Student: Two chains to start with. The target is an ArpU family phage transcriptional regulator from Listeria, possibly just one domain of it.
Target sequence: MEQLLPNVADIQYMPTVRAFKRLIESYQLQRKYEKFDKWPAVLSDYQLADDGCDPFGLGRTINQLDPLFREIIIKSFFYKKQDIAVMYDLPYEIAQFKRLKKKAVIEVAALLEIVVLKQA
The binder is a nanobody, numbered straight along its chain.
Starting binder sequence: EVQLVESGGGLVQPGGSLRLSCTASGMDIDDQDVGWYRQAPGNQRELAATILVNGKRFYADSVKGRFTISRDKNTVYLQMNSLKPEDTAVYYCHLIAWIEDTEFNDYWGQGTQVTVSS

Predicted complex (target, then binder):
């Protein structure tokens, strides 16, 4: 039996991005309440350090992504850089980059089980 | 004025159960993110469980399998089973009230004491 994963066509992308951004706000707020920096140290290949505070398992989840997706997620959502700034060090044209960013967001949201699906 | 009210704390023996409740006055919380935090003496406050507006639940590793967060209308519950002495803490309800896309206010309850003592 094939395991069904959310098809991109079944996903409401912008509501999913909003859910992910809100989870990041909550993650950073919890880290603040525990007197940690807004995000952990960023190590080689954009791995997030295990500093003992990982609300929702967000850092562990980001570390499961391919290094390119980690870089896109961290720069776009932790550093809050615009696409042009994130692309500066990457060898992709804007259309390719936007497709990669969409894939990265969908993958991390799926791992966190926060993807927003279209209603039937 | 938004006020969060916790109830259900108390003294229980190890292995026992308690159910905490959190309600809000001044706003509905059925479409907001709600968490249960706890703080033992001498420790930092830590997040024990969260329920998101979409129903997704998250748990700290230390409580997984023993605690269940749930929502019924405007009440959020924390069912705590198989309680251990290390679960002794003041438990706080925490509300994130989203204003816009990522803007929010957050609110805390007064806390309810949970004591697990043999």
């Amino acid at each position: 039996m094939e395991q069904l994963l959310p098809n991109v066509a079944d996903i409401q992308y912008m509501p999913t991005v909003r859910a992910f951004k809100r989870l990041i706000e909550s993650y950073q707020l919890q880290r603040k309440y525990e007197k940690f920096d807004k995000w952990p140290a960023v190590l080689s290949d954009y791995q997030l350090a295990d500093d003992g505070c990982d609300p929702f398992g967000l850092g562990r989840t980001i570390n499961q992504l391919d290094p390119l997706f980690r870089e896109i997620i961290i720069k776009s959502f932790f550093y809050k850089k615009q696409d042009i700034a994130v692309m500066y060090d990457l060898p992709y044209e804007i259309a390719q980059f936007k497709r990669l960013k969409k894939k990265a967001v969908i993958e991390v949201a799926a791992l966190l089980e926060i993807v927003v699906l279209k209603q039937a | 004025e938004v006020q969060l009210v916790e109830s259900g704390g108390g003294l229980v023996q190890p292995g026992g159960s308690l159910r905490l409740s959190c309600t809000a006055s001044g706003m509905d919380i059925d479409d907001q993110d709600v968490g249960w935090y706890r703080q033992a003496p001498g420790n930092q406050r830590e997040l024990a469980a969260t329920i998101l507006v979409n129903g997704k639940r998250f748990y700290a590793d230390s409580v997984k399998g023993r605690f269940t967060i749930s929502r019924d209308k405007n009440t959020v519950y924390l069912q705590m089973n198989s309680l251990k002495p290390e679960d002794t803490a003041v438990y706080y309800c925490h509300l994130i009230a989203w204003i816009e896309d990522t803007e929010f206010n957050d609110y805390w309850g007064q806390g309810t004491q949970v004591t697990v003592s043999s």
How does it sit?

Tutor: It lies across target helices and a nearby loop. Binder Phe58 packs on target Leu23 and Phe56, and binder Lys56 forms a salt bridge with target Glu113. From the third binding loop (CDR3), Ile96 packs on target Ser26 and Leu29, Trp98 on target Arg22 and Glu25, and the backbones of Glu100 and Asp101 hydrogen-bond to target Arg22. The structures are computed, and each verdict on binding is a forecast from a modelled interface, not a measurement.

Student: The first design changes Leu52 to Ile and Lys56 to Arg. Leu52 packs on target Leu23, while Lys56 packs on Glu113 and pairs with its charge. Does that help?

Tutor: It outperforms the parent in silico, so both changes carry forward. Arg56 keeps the salt bridge and adds a hydrogen bond to the backbone of target Leu112. Ile52 gives up Leu23 and only grazes Ile114. The contacts don't show which change brings the gain.

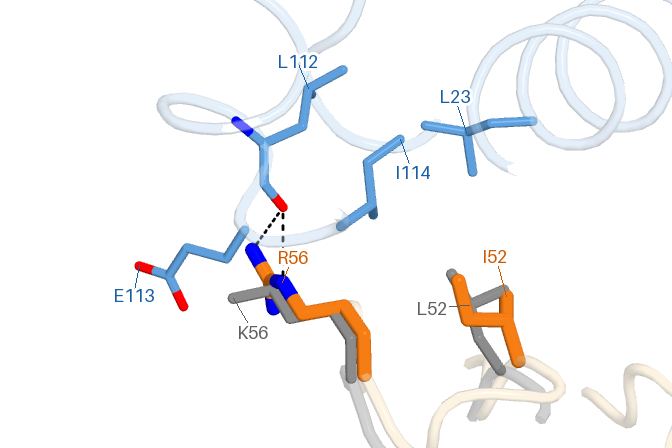
Leu52 to Ile and Lys56 to Arg near target Leu23, Leu112, Glu113 and Ile114, with old side chains gray, new ones orange and target residues blue. These views use one predicted model apiece and draw its polar contacts as dashes; only those that persist from model to model count as bonds in the text.

Student: From that new parent, Arg56 becomes Asn and Asp101 becomes Tyr. Arg56 holds Glu113 and the Leu112 backbone; Asp101 packs on target Arg18, and its backbone bonds to Arg22. What happens?

Tutor: This design underperforms by a wide margin in silico, and the parent stays. The model settles on no trustworthy pose, so new contacts can't be read. One likely factor is that Asn has no charge to pair with Glu113, but the Tyr change arrives with it and may share the blame.

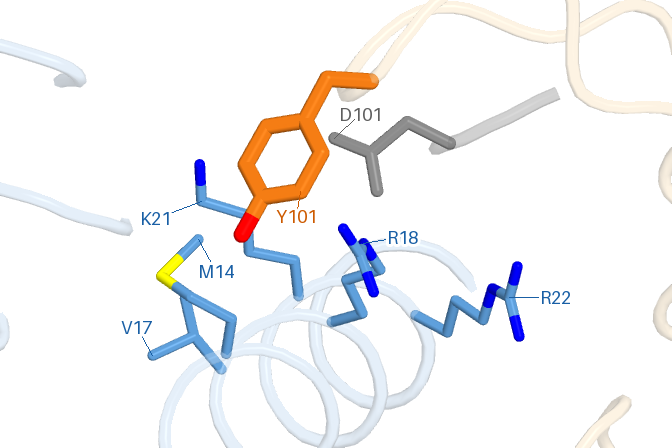
Asp101 to Tyr, with target Met14, Val17, Arg18, Lys21 and Arg22.

Student: Now a single change, Phe58 to Leu. Phe58 packs on target Leu23 and Phe56. Is one greasy side chain as good as another?

Tutor: Not in these predictions: the design falls far below the parent in silico and is dropped. Leu58 still packs on Phe56 but loses Leu23. Leu is smaller and has no aromatic ring, which probably leaves this greasy patch less well covered.

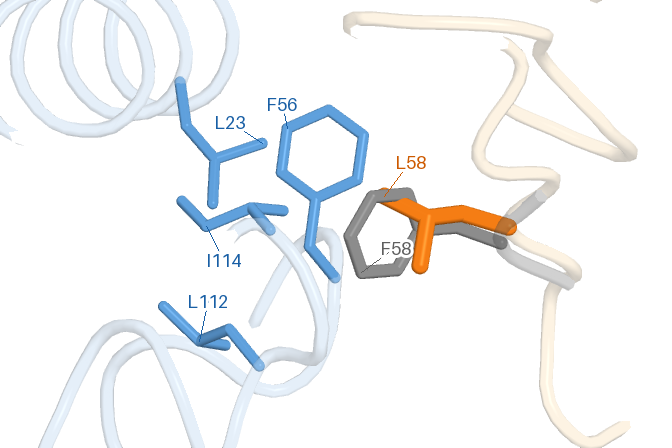
Phe58 to Leu, with target Leu23, Phe56, Leu112 and Ile114.

Student: Next, Arg56 goes to Lys and Trp98 to Tyr. Arg56 has the contacts already described, and Trp98 packs on target Arg22 and Glu25.

Tutor: The pair heavily underperforms in silico, so the parent is unchanged. Again there is no dependable pose to inspect. Lys keeps the positive charge, so the smaller ring of Tyr98 is the likelier suspect, though this design alone can't prove it.

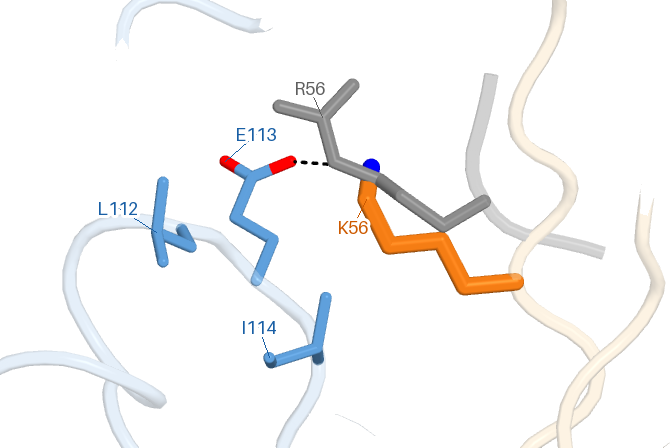
Arg56 to Lys, with target Leu112, Glu113 and Ile114.

Student: What about Asn54 to Ile? Asn54 sits in the second binding loop (CDR2) and merely grazes target Ile114.

Tutor: That one outperforms the parent in silico and becomes the new parent. Ile54 packs on target Ile114 and Val116. A greasy side chain probably suits these greasy neighbours better than polar Asn does.

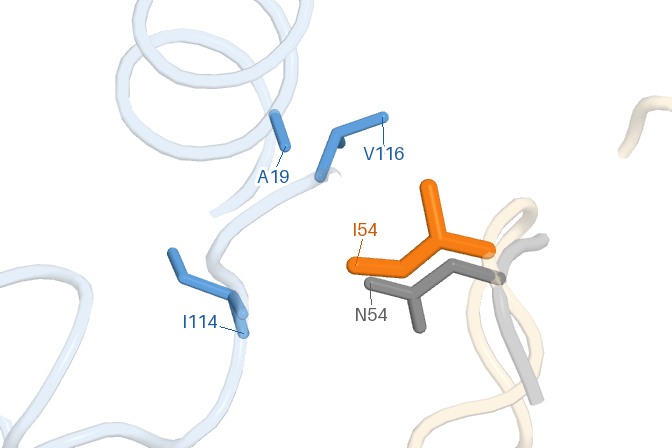
Asn54 to Ile, with target Ala19, Ile114 and Val116.

Student: Then Ile96 to Met, where Ile96 packs on target Leu29.

Tutor: It underperforms in silico, and Ile96 stays. Oddly, Met96 touches more: Glu25, Ser26 and Leu29. Binder Asp106 does lose its packing on Leu29, but the contacts don't really explain the drop.

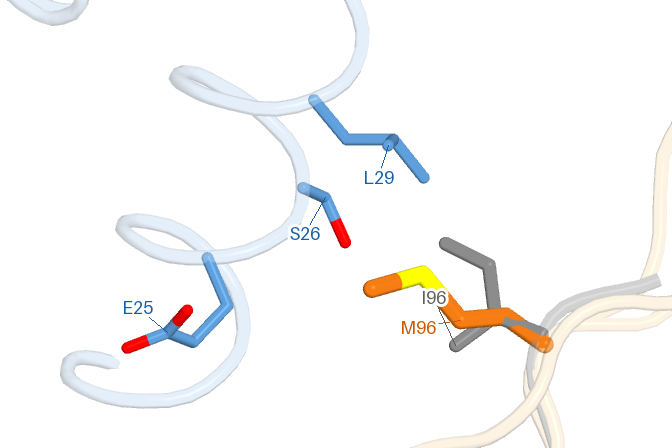
Ile96 to Met, with target Glu25, Ser26 and Leu29.

Student: Now Ile52 becomes Tyr and His94 becomes Glu. Ile52 packs on target Leu23, and His94 lightly brushes Leu29 and Tyr33.

Tutor: In silico the design lags far behind the parent, which stands. No reliable pose emerges, so there are no new contacts to compare. Tyr is much bulkier than Ile, and Glu brings a negative charge; either could hurt, and nothing here separates them.

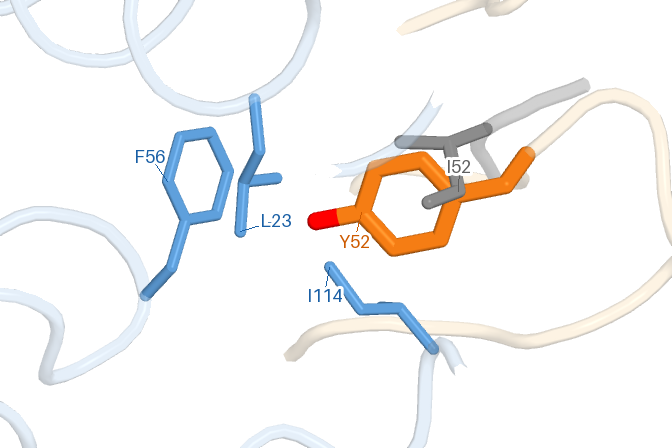
Ile52 to Tyr, laid onto the earlier design's pose, with target Leu23, Phe56 and Ile114.

Student: The next design puts Tyr at both Asp101 and Asp106. Asp101 has a salt bridge with target Arg18 and a backbone bond to Arg22; Asp106 packs on Leu29 and hydrogen-bonds to Tyr33.

Tutor: It underperforms badly in silico, so neither change is kept. Tyr101 still packs on Arg18 and keeps the backbone bond, but the salt bridge is gone. Tyr106 keeps Leu29 and loses the bond to Tyr33, though binder His94 gains one there. Binder Thr50 also lets go of Phe56. Two bulky rings may fit poorly, but the contacts leave the size of the drop largely unexplained.

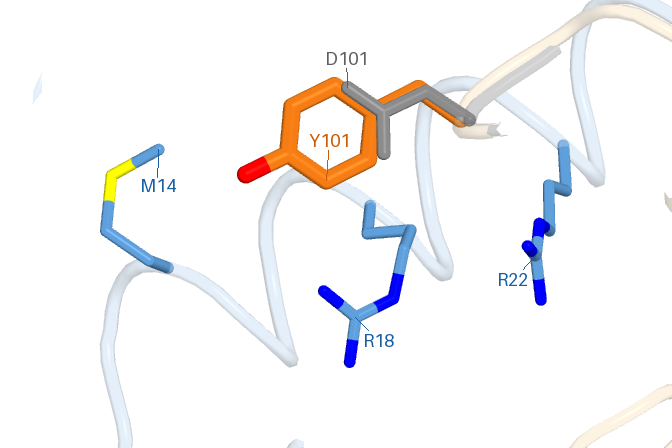
Asp101 to Tyr, with target Met14, Arg18 and Arg22.

Student: Suppose Val53 becomes Ala and Asp106 becomes Val. Val53 barely reaches target Arg22, and Asp106 has its contacts with Leu29 and Tyr33.

Tutor: Together they outperform the parent in silico, and both carry forward. Ala53 still only skims Arg22, and Val106 just grazes Leu29 and Tyr33. Elsewhere, Ile54 now also packs on target Ala19, and His94 packs on and hydrogen-bonds to Tyr33, while Thr50 loses Phe56. Those gains may be the reason, but they can't be credited to either change alone.

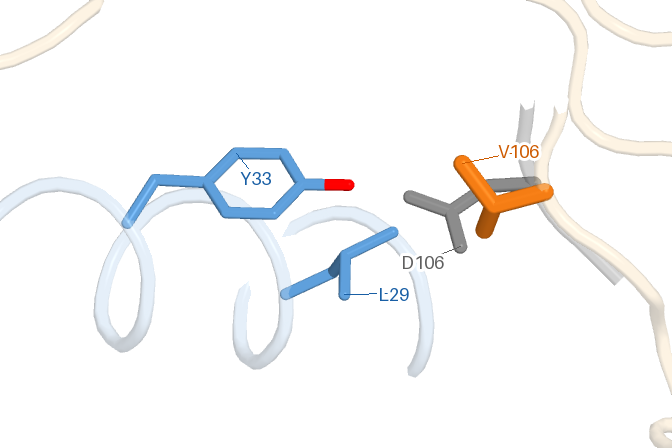
Asp106 to Val, with target Leu29 and Tyr33.

Student: Arg56 to Lys returns, this time alone. Arg56 now packs on target Glu113 and Ile114, with its salt bridge and its bond to the Leu112 backbone.

Tutor: The design performs level with the parent in silico, so the parent stays. Lys56 keeps the packing and the salt bridge but loses the Leu112 bond. Positive charge is probably what counts here. It also strengthens the suspicion that Tyr98 spoiled the earlier pairing.

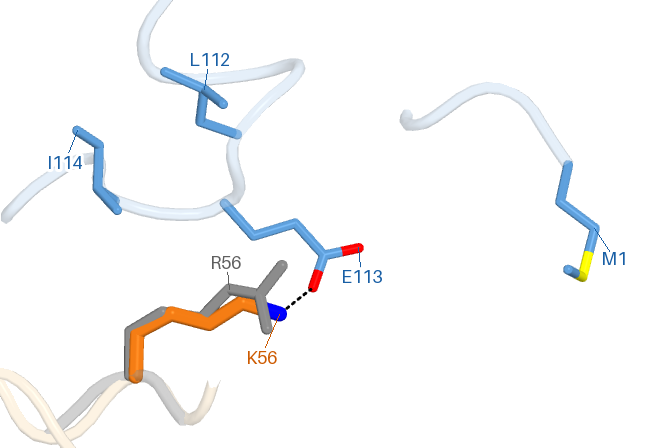
Arg56 to Lys, with target Met1, Leu112, Glu113 and Ile114.

Student: And Arg56 to Asn with Asp101 to Trp? Asp101 packs on target Arg18 and bonds to Arg22 through its backbone.

Tutor: Another design that falls far short of the parent in silico, and it is set aside. There is no pose worth reading. Asn56 again lacks the charge to pair with Glu113, while Trp101 is another large ring, so the blame stays shared.

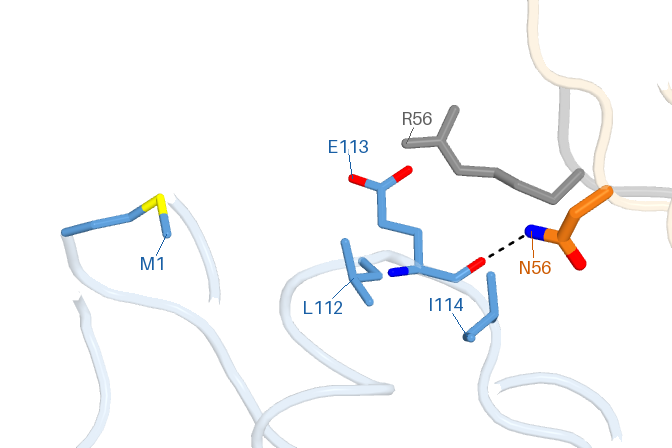
Arg56 to Asn, with target Met1, Leu112, Glu113 and Ile114.

Student: Here are gentler changes: Glu100 to Asp and Asp101 to Thr. Both old residues use their backbones to bond target Arg22, and Asp101 packs on Arg18.

Tutor: The result is about even with the parent in silico, so nothing is carried forward. Both backbone bonds remain, and Thr101 packs on Arg18 and Lys21. Small side chains probably leave the backbone contacts undisturbed.

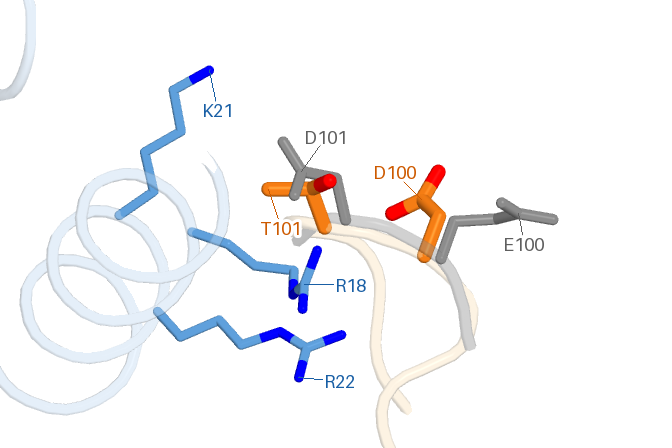
Asp101 to Thr and Glu100 to Asp, with target Arg18, Lys21 and Arg22.

Student: Could charge replace the ring? Trp98, packed on target Arg22 and Glu25, becomes Asp, and Val106, grazing Leu29 and Tyr33, becomes Phe.

Tutor: In silico this underperforms by a large margin, and the parent holds. Asp98 does form salt bridges with Arg18 and Arg22, and Phe106 packs on Glu25. But Ile54 loses Ala19, Arg56 loses Ile114, and His94 loses its bond to Tyr33. The new charge pairs probably don't repay the lost greasy bulk, though Phe106 clouds the comparison.

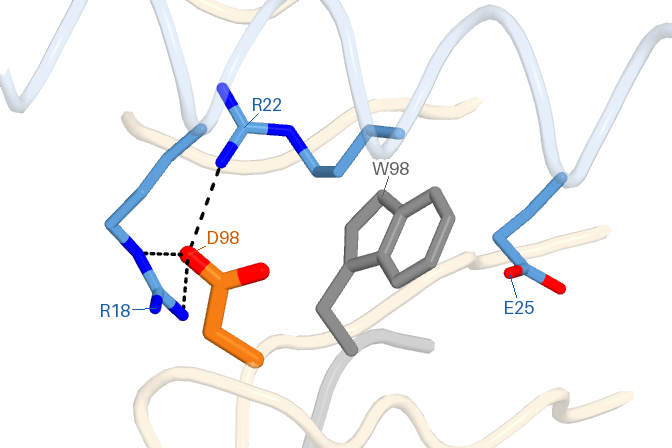
Trp98 to Asp, with target Arg18, Arg22 and Glu25.

Student: Next, Phe58 to Met and Phe104 to Leu. Phe58 packs on target Leu23, Phe56 and Ile114; Phe104 packs on Glu25.

Tutor: The design trails the parent by a long way in silico and is not kept. The whole pose shifts. Met58 holds only Phe56, while Leu104 packs on Arg22 and Glu25. Losing the ring at 58 is a likely cause, since Leu alone also fails there, but Leu104's share is unknown.

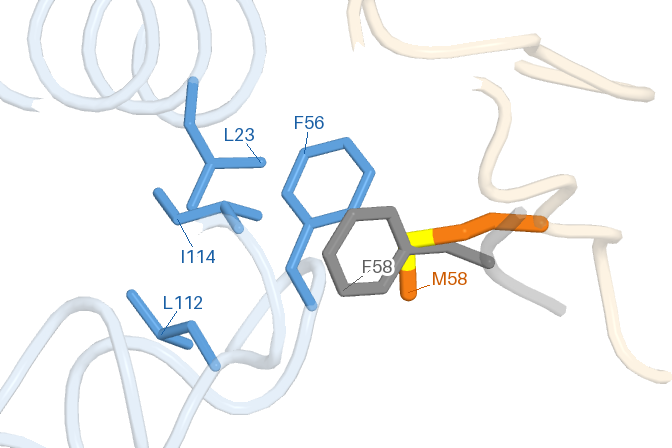
Phe58 to Met, with target Leu23, Phe56, Leu112 and Ile114.

Student: Glu100 to Gly and Val106 to Glu, then. Glu100 offers its backbone to target Arg22, and Val106 grazes Leu29 and Tyr33.

Tutor: This matches the parent in silico, so the parent remains. Gly100 keeps the backbone bond. Glu106 packs on Leu29 and Tyr33 and hydrogen-bonds to Tyr33, but His94 loses its Tyr33 contacts, and binder Glu46 now sits near the like charge of target Glu34. Gains and losses may simply cancel.

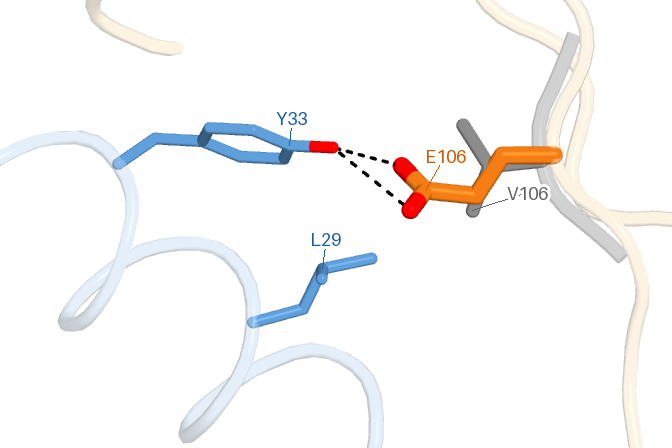
Val106 to Glu, with target Leu29 and Tyr33.

Student: And Thr50 to Leu with Trp98 to Phe? Thr50 barely meets target Phe56, and Trp98 packs on Arg22 and Glu25.

Tutor: It underperforms in silico, and the parent is retained. Leu50 packs on Phe56, and Phe98 still reaches Arg22 and Glu25. However, Ile54 loses Ala19, Phe58 loses Ile114, and Glu100's backbone bond to Arg22 gives way to one from Asp31. Phe's smaller ring may be part of it, but the two changes can't be separated.

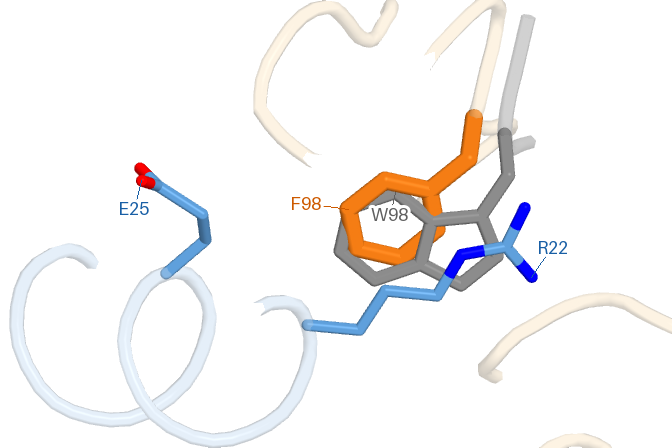
Trp98 to Phe, with target Arg22 and Glu25.

Student: So which design finishes best?

Tutor: The parent that takes in Val53 to Ala and Asp106 to Val, on top of Leu52 to Ile, Lys56 to Arg and Asn54 to Ile. It far outperforms the starting design in silico.
Final binder sequence: EVQLVESGGGLVQPGGSLRLSCTASGMDIDDQDVGWYRQAPGNQRELAATIIAIGRRFYADSVKGRFTISRDKNTVYLQMNSLKPEDTAVYYCHLIAWIEDTEFNVYWGQGTQVTVSS

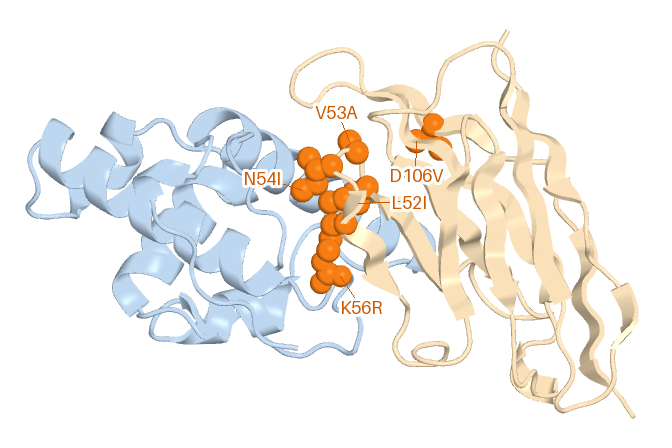
The whole final complex, target pale blue and binder pale orange, with the side chains that differ from the start as orange spheres.

Student: What does this target want from a binder, then?

Tutor: The predictions favor a greasy CDR2 edge with one positive charge. Position 54 wants a greasy side chain such as Ile against Ala19, Ile114 and Val116. Position 58 wants Phe, since Leu alone is predicted to be far worse. Position 56 wants Lys or Arg facing Glu113; Asn looks poor, though it is only tried beside a large ring at 101.

In CDR3, Ile96 is favored over Met, and Trp98 looks worth keeping, since every design that replaces it does worse, though always with a second change present. Positions 100 and 101 serve mainly through their backbones to Arg22, so small side chains are tolerated, while Tyr or Trp at 101 is best avoided, a caution drawn only from paired changes. Position 106 is more forgiving: Val and Glu both appear in designs that hold up. Above all, the predictions warn against counting contacts, because Met96 and Asp98 both gain some and still lose ground.